The target is the bacterial large ribosomal subunit protein bL17.

Target sequence: MKHRVVGRRLDRTTEHRTAMFRNLVTSLFRHERITTTTPKAKEIKRFADKFITLAKKGTPHARRQANRDVRDVEVLNKLFQTLGPRFKSRPGGYTRIVRVGRRAGDAAEMAMIELVDRSAPTETGTKAEKGPKAQEATAG

Starting binder sequence: DEEIEEVLEILAELLDEFLEVEKRIDEVEEKLEKGPSPELREEAEELLDILDEIYGEFQAYQAELEELFREAEEERQREQQ

Predicted complex (target, then binder):
Amino acid sequence: MKHRVVGRRLDRTTEHRTAMFRNLVTSLFRHERITTTTPKAKEIKRFADKFITLAKKGTPHARRQANRDVRDVEVLNKLFQTLGPRFKSRPGGYTRIVRVGRRAGDAAEMAMIELVDRSAPTETGTKAEKGPKAQEATAG
Amino acid sequence: DEEIEEVLEILAELLDEFLEVEKRIDEVEEKLEKGPSPELREEAEELLDILDEIYGEFQAYQAELEELFREAEEERQREQQ
């Protein structure tokens, strides 16, 4: 066992680190998109994919297993009641990482991690009714 | 939505900072195992204070994030009318 000079404070910092990470993963399930450094995005993806796999099983055991890290009840419910069913027919790849360039200042490599198949409606039905004219063409 | 993404990026940065300070504390702790040093002990305490400050900032931004989520949900409900 490693002898620490300020042992109890170091145990608390480990608990704080774990809590901070859990909060970020929980926020990904709520907002479904986070921009962060590429190494962080990869770590978050590993955990998010694991929990979505558990949610697809949908058993009480799987829920208790996910609850060890996803402690927000509303998010845990979303995970098992919405996200699990949403990804039921998808064999894998529930999240994706998209590189979005480098952050100014420290030039850290940045990436966006997001859930695939986000719940927004994708279509309104009518296609290019705008006609061949430039009816509202301006940007913005 | 842009405010939510901004706060999430700040939270992720705070975690990165936390991890960097933890690594420095590990280095100082290794040196202290070889013998007492008042200077190294003082440095370790300062680094631990910095970790506490980072966690406090994280908690504050997390509270802001929760409020932003609440506001977005209220606006979505209003727009359904």
């Amino acid at each position: 066992m490693k002898h620490r000079v300020v042992g109890r404070r170091l145990d608390r910092t480990t608990e704080h680190r774990t809590a901070m990470f859990r909060n970020l993963v929980t926020s990904l399930f709520r907002h479904e998109r986070i921009t962060t450094t590429t190494p962080k995005a990869k770590e978050i993806k590993r955990f998010a994919d694991k929990f979505i796999t558990l949610a697809k099983k949908g058993t009480p055991h799987a829920r208790r297993q996910a609850n060890r890290d996803v402690r927000d009840v509303e998010v845990l419910n979303k995970l098992f009641q919405t996200l699990g069913p949403r990804f039921k027919s998808r064999p894998g790849g529930y999240t994706r990482i998209v590189r979005v360039g480098r952050r100014a200042g420290d030039a850290a490599e940045m990436a966006m991690i997001e859930l695939v198949d986000r719940s927004a409606p994708t279509e309104t039905g009518t296609k290019a009714e705008k006609g061949p004219k430039a009816q509202e063409a301006t940007a913005g | 939505d842009e405010e939510i993404e901004e706060v999430l990026e700040i939270l992720a940065e705070l975690l990165d900072e936390f991890l960097e300070v933890e690594k420095r504390i590990d280095e100082v702790e290794e040196k202290l195992e070889k013998g007492p040093s008042p200077e190294l002990r003082e440095e370790a305490e300062e680094l631990l204070d910095i970790l506490d400050e980072i966690y406090g900032e994280f908690q504050a931004y997390q509270a802001e994030l929760e409020e932003l989520f609440r506001e977005a949900e209220e606006e979505r409900q209003r727009e359904q009318q």

All structures and binding outcomes here are computed predictions, with no experiment behind them.

The first mutant combines D16E and E66M. Binder Asp16 forms a salt bridge with target Lys40, and binder Glu66 forms one with target Arg30. The model suggests that the pair leaves affinity far lower than before. No reliable pose emerges to show which change is responsible, and the starting binder remains the working design.

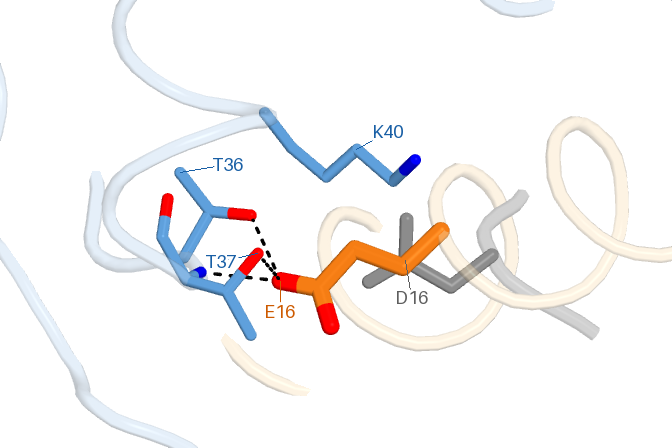
D16E beside target Thr36, Thr37 and Lys40, with the old side chain gray, the new one orange and target residues blue. Each close-up shows one of several predicted models, with close polar atoms joined by dashes; the discussion ignores those that don't recur across predictions.

Y55L and F58L replace two rings on the binder's second helix: Tyr55 lies against target His16 and Met20, and Phe58 against Met20 and Asn23. With both leucines in place, predicted affinity falls steeply. The mutant cannot be docked convincingly, perhaps because leucines cover Met20 less fully than broad rings do.

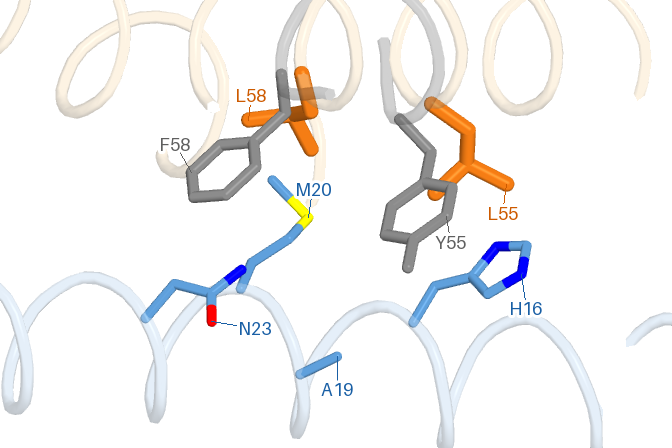
Y55L and F58L, laid onto the earlier pose, near target His16, Met20 and Asn23.

Next come E5R and E33P. Binder Glu5 rests on target His31 and pairs with Arg33, while Glu33 grazes target Lys2. This mutant should bind less avidly than the working design. Neither new residue keeps a steady contact. Arginine may be repelled by target Arg33, and proline may disturb the binder's first helix.

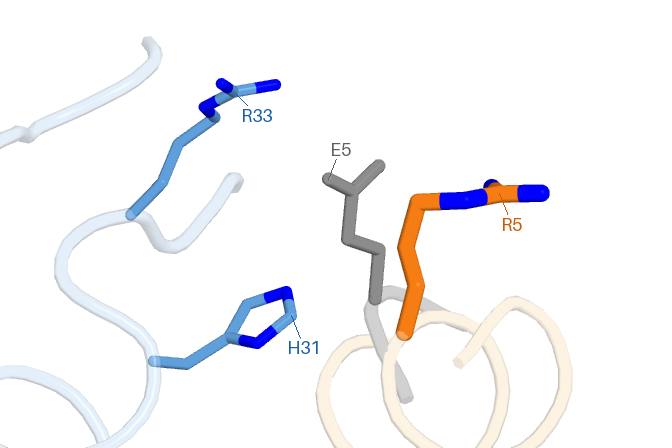
E5R beside target His31 and Arg33.

I4H accompanies F58L, altering binder contacts with target His31 (from Ile4) and with Met20 and Asn23 (from Phe58). The pair probably impairs binding severely. No dependable complex is found. Two mutants containing F58L have now fared this way, which casts suspicion on it without isolating it.

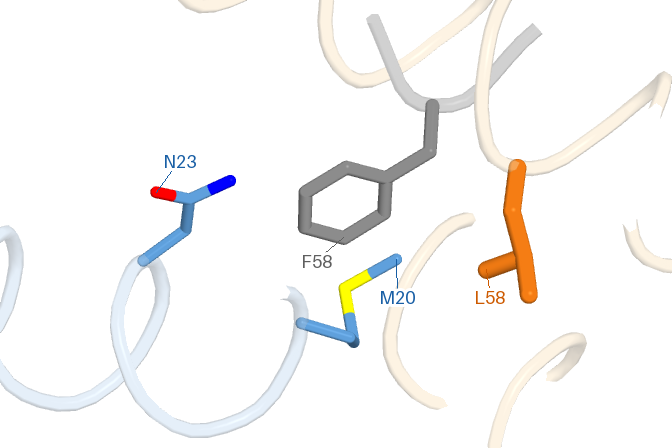
F58L beside target Met20 and Asn23.

L8I and D16N alter binder Leu8, which sits against target His31 and Ile34, and Asp16, the partner of target Lys40. For this mutant, binding probably deteriorates. Ile8 keeps both contacts and adds target Ser27, whereas Asn16 touches Lys40 without a salt bridge. The lost charge is a plausible cause, though branched isoleucine may also suit the helix less well.

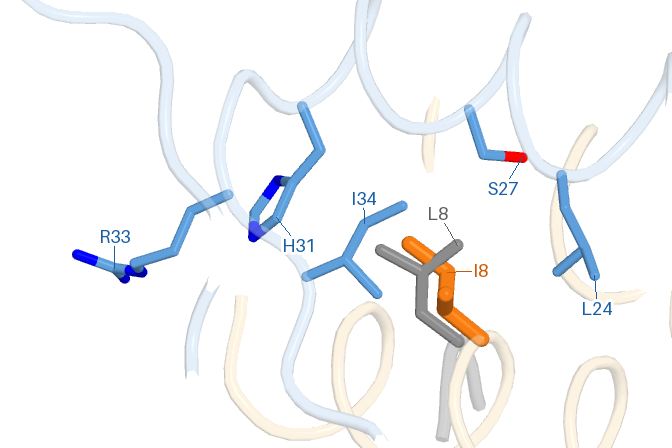
L8I among target Ser27, His31 and Ile34.

E5D shortens the binder acid that meets target His31 and Arg33, and E67R replaces a residue with no lasting target contact. The model suggests that together they leave affinity higher, and both enter the working design. Asp5 retains the Arg33 salt bridge and hydrogen-bonds to His31, while binder Ala12 gains contact with target Leu24. Arg67 finds no steady partner, so a better fit of the shorter acid is an attractive but unproven explanation.

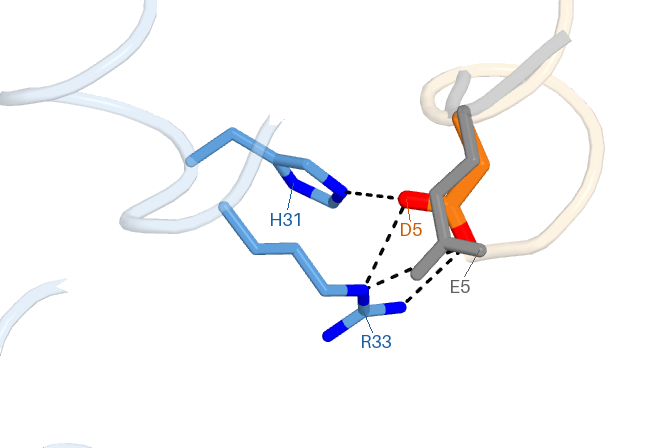
E5D beside target His31 and Arg33.

F18Y and L48F enlarge two binder residues. Phe18 nestles among target Thr13, His16, Arg17 and Met20, and Leu48 lies on target Val6 and Arg9. With these changes, predicted affinity roughly holds, and neither is kept. Tyr18 adds a hydrogen bond to the Thr13 backbone, and Phe48 also reaches target Leu10 and Thr13. Extra contacts need not bring a net gain.

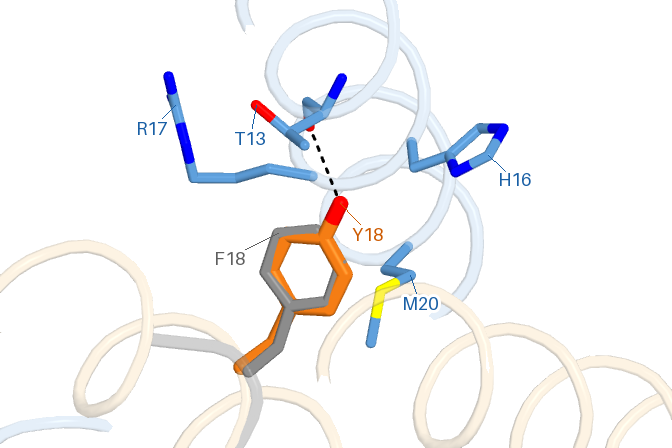
F18Y among target Thr13, His16, Arg17 and Met20.

E29L and F69I act on binder Glu29, which leans on target Leu10, and Phe69, which covers target Arg30 and His31. The resulting binder should bind less avidly than the working design. Leu29 still meets Leu10, but Ile69 misses His31, and binder Glu66 loses its bridge to Arg30. Removing the ring may loosen this end of the interface.

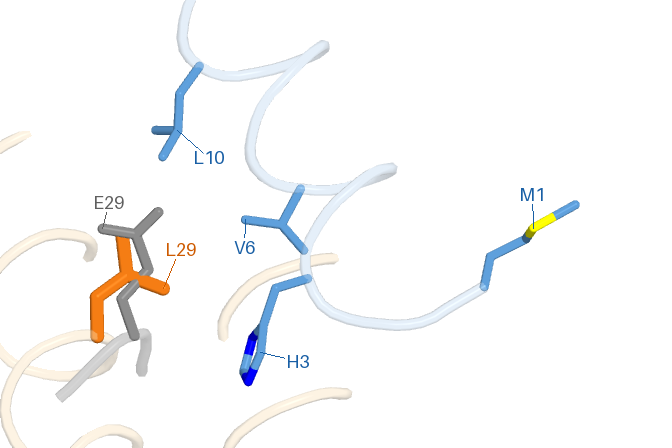
E29L near target His3, Val6 and Leu10.

D1E and E66L change binder Asp1, which only brushes target His31 and Arg33, and Glu66, which pairs with target Arg30 but lies near the like-charged Asp72. They probably make little difference to binding and are not retained. Neither new residue engages the target steadily. The attraction and repulsion at Glu66 may roughly cancel, which would point to D16E as the costlier change in the first mutant.

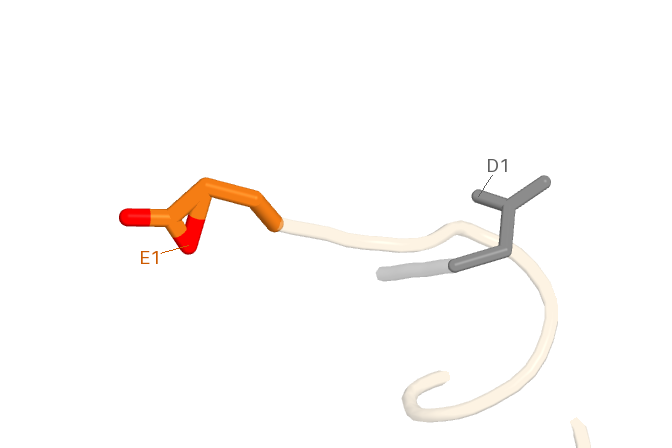
D1E, with the old binder laid onto the new pose and no target residue near enough to draw.

I4L and L8K replace two binder residues that share target His31, with Leu8 also touching Ile34. For this mutant, binding probably deteriorates sharply. No trustworthy pose is obtained. Placing a charged lysine against nonpolar Ile34, close to target Arg33, is likely to be costly, although I4L may contribute.

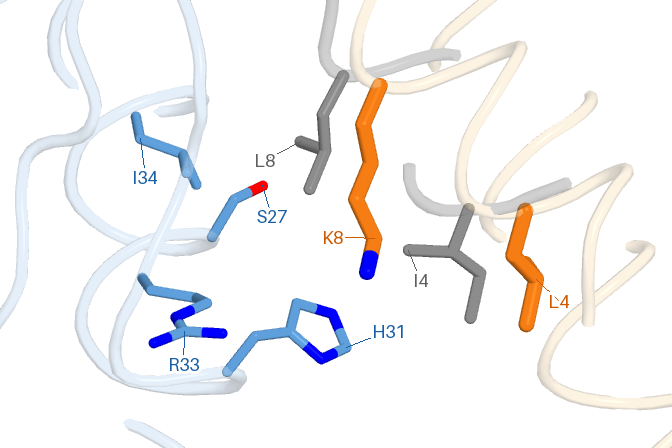
L8K and I4L near target Ser27, His31, Arg33 and Ile34.

L48F returns with F58I. Binder Leu48 contacts target Val6 and Arg9, and Phe58 contacts target Met20 and Asn23. The model suggests that affinity ends up far lower, and it cannot settle on a pose. Since L48F is tolerated alongside F18Y, loss of the Phe58 ring is the likelier cause.

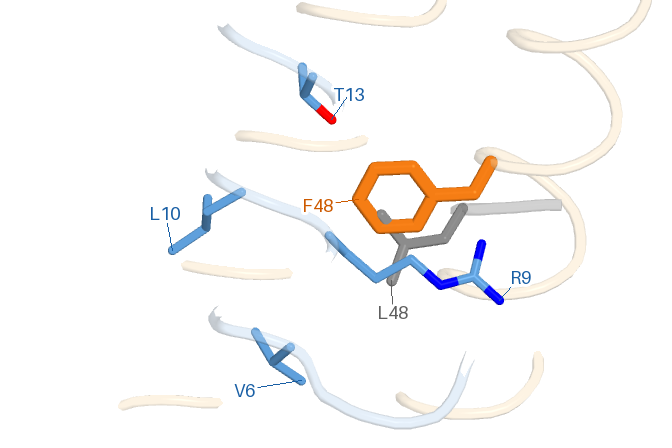
L48F among target Val6, Arg9, Leu10 and Thr13.

F18G and F58M remove two binder rings that meet target Met20 and between them span Thr13 to Asn23. When both go in, computed affinity drops steeply. No credible complex results. Glycine offers no side chain and weakens helices, and flexible methionine may be a poor substitute for a ring.

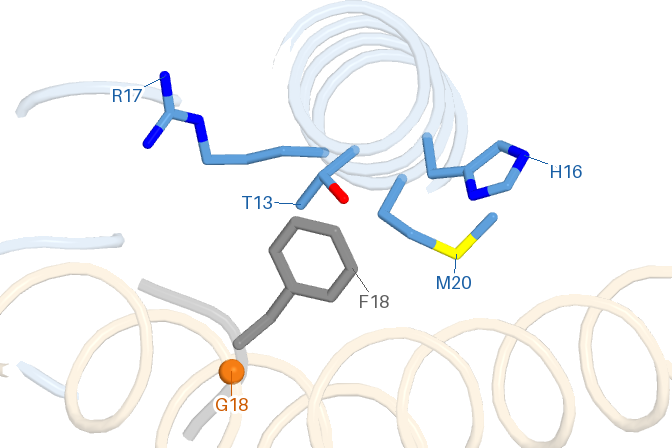
F18G facing target Thr13, His16, Arg17 and Met20.

L19V is paired with E29L. Binder Leu19 rests on target Arg17, and Glu29 on target Leu10. This mutant should bind more avidly, and it becomes the working design. Val19 only skims Arg17, Leu29 settles against target Val6, and binder Glu66 again loses its salt bridge. The nonpolar contact with Val6 may help, though the credit cannot be divided. The result also makes F69I the likelier liability in the earlier E29L mutant.

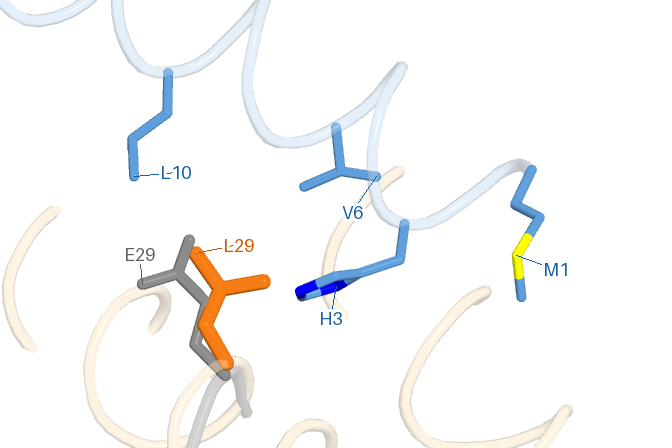
E29L near target Met1, His3, Val6 and Leu10.

L15Y and F18W add bulk at the center of the interface. Binder Leu15 touches target Met20, Phe21, Leu24 and Lys40, next to the site of Phe18 between target Thr13 and Met20. The changes probably impair binding. Both new rings keep the old contacts and Tyr15 adds target Arg17, but binder Ala12 leaves Leu24. Larger side chains may prop the helix away from the target.

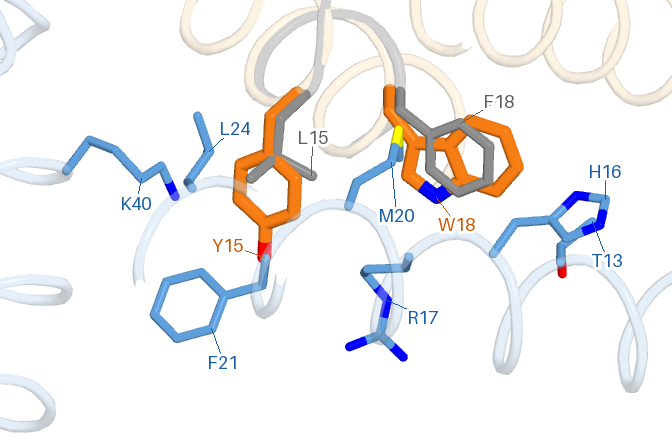
L15Y and F18W among target His16, Arg17, Met20, Phe21 and Leu24.

E9L and L15F alter binder Glu9, now in glancing contact with target Thr35 and Met110, and Leu15 in its largely nonpolar site. For this mutant, binding probably weakens. Leu9 lies on Thr35 and Phe15 reaches target Arg17, but binder Ala12 moves from target Leu24 to Thr36, and binder Glu13 loses its bridge to target Arg103. Again, a ring at position 15 may be too large.

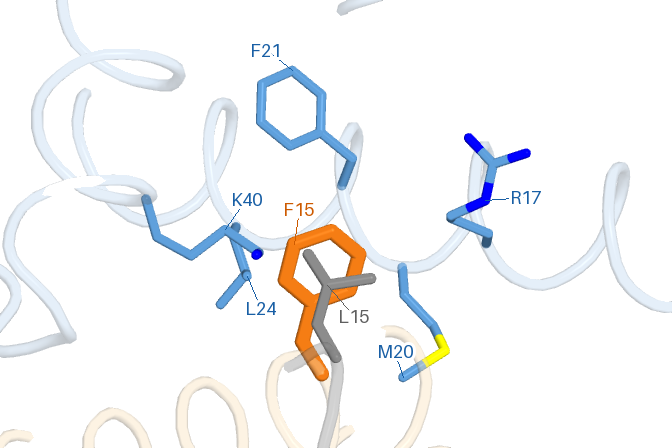
L15F among target Arg17, Met20, Phe21, Leu24 and Lys40.

L15Y now comes with R41T. Binder Leu15 occupies the site around target Phe21, while Arg41 scarcely reaches target His3. The model suggests that the pair leaves affinity far lower. Tyr15 adds target Arg17 and Thr41 stays marginal, but the binder shifts position. Its Ala12 parts from target Leu24, as in every mutant with a ring at position 15, which supports crowding as a cause.

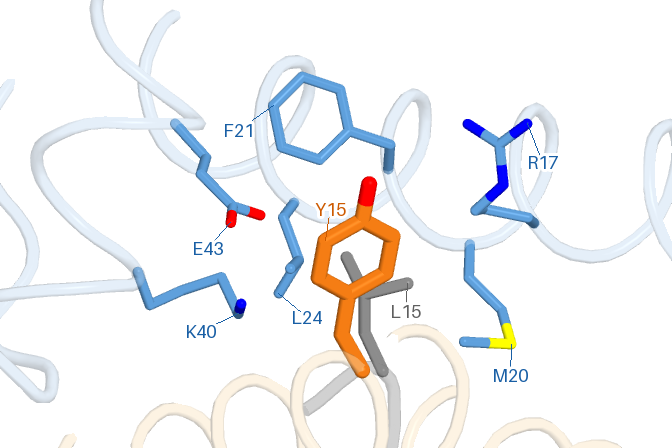
L15Y among target Arg17, Phe21, Leu24, Lys40 and Glu43.

E9D and F18Q change binder Glu9, at the edge of target Thr35 and Met110, and Phe18, against target Thr13, His16, Arg17 and Met20. With both introduced, predicted affinity falls a long way. Asp9 remains peripheral. Gln18 hydrogen-bonds to the Thr13 backbone but gives up packing against Thr13 and His16, suggesting that a polar bond cannot replace the ring's surface.

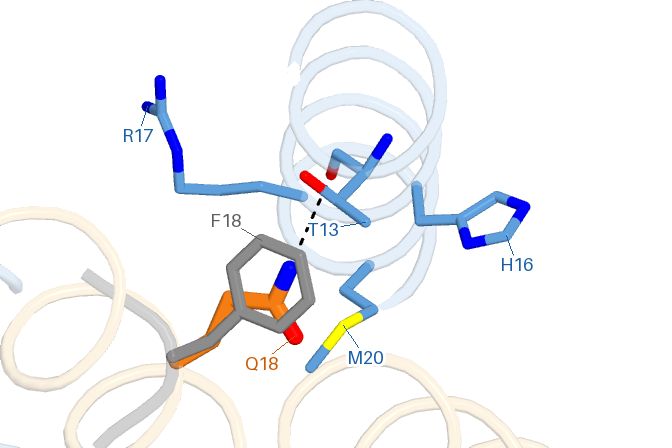
F18Q among target Thr13, His16, Arg17 and Met20.

I4Q and F18L replace binder Ile4, on target His31, and the same Phe18 ring. This binder should hold the target less avidly than the working design. Gln4 keeps the His31 contact and adds a hydrogen bond, while Leu18 retains only target Arg17 and Met20. Nonpolar character alone seems insufficient without the reach to Thr13 and His16.

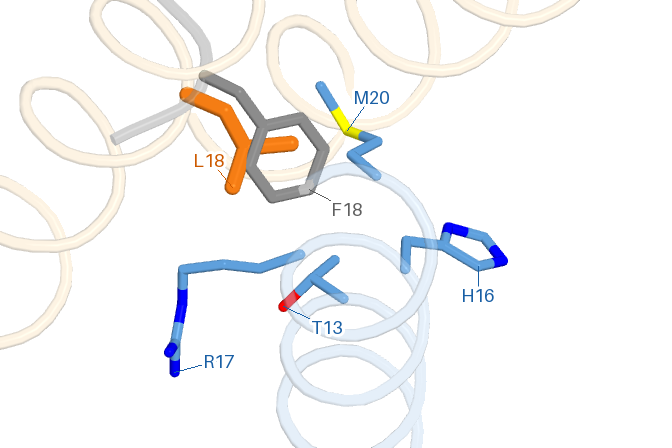
F18L among target Thr13, His16, Arg17 and Met20.

L8W and Y55M alter binder Leu8, on target His31 and Ile34, and Tyr55, on target His16 and Met20. They probably impair binding greatly. Met55 keeps both partners, whereas Trp8 trades His31 for target Leu24, Thr36 and Ile44. Binder Asp5 loses its bridge to target Arg33, and Leu15 its contact with target Lys40, so the bulky indole may displace its neighbors.

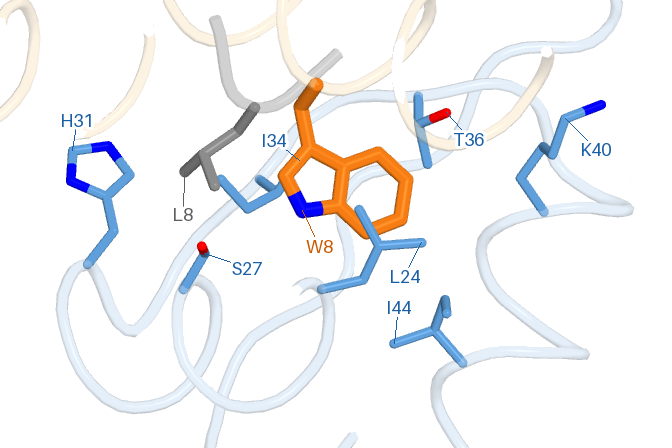
L8W among target Leu24, His31, Ile34, Thr36 and Ile44.

The best design carries E5D, L19V, E29L and E67R. It is predicted to bind far better than the starting binder, through a confidently modeled interface.

Final binder sequence: DEEIDEVLEILAELLDEFVEVEKRIDEVLEKLEKGPSPELREEAEELLDILDEIYGEFQAYQAELERLFREAEEERQREQQ

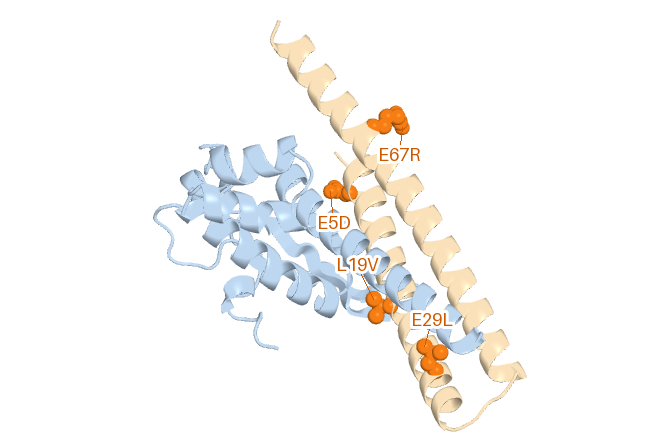
The final complex, with the target pale blue, the binder pale orange and side chains that differ from the start as orange spheres.

The predictions favor a binder whose two helices gather nonpolar side chains around target Met20. Position 15 prefers leucine to a ring. Position 18 suits phenylalanine or tyrosine, which reach target Thr13 and His16. Phe58 and Tyr55 are best left aromatic, although all these preferences are inferred from paired changes. At one end, binder Ile4, Leu8 and Phe69 surround target His31, and at the other, Leu29 and Leu48 cover target Val6.

Around this core, the favored binder offers acids to the target's basic residues: Asp5 to Arg33, Glu13 to Arg103, Asp16 to Lys40, Glu22 to Arg17, and Asp49 and Asp52 to Arg9. The bridge from binder Glu66 appears dispensable. The predictions discourage reversing the charge at position 5, lengthening or neutralizing Asp16, putting charge or great bulk at position 8, and trading the interface rings for smaller side chains.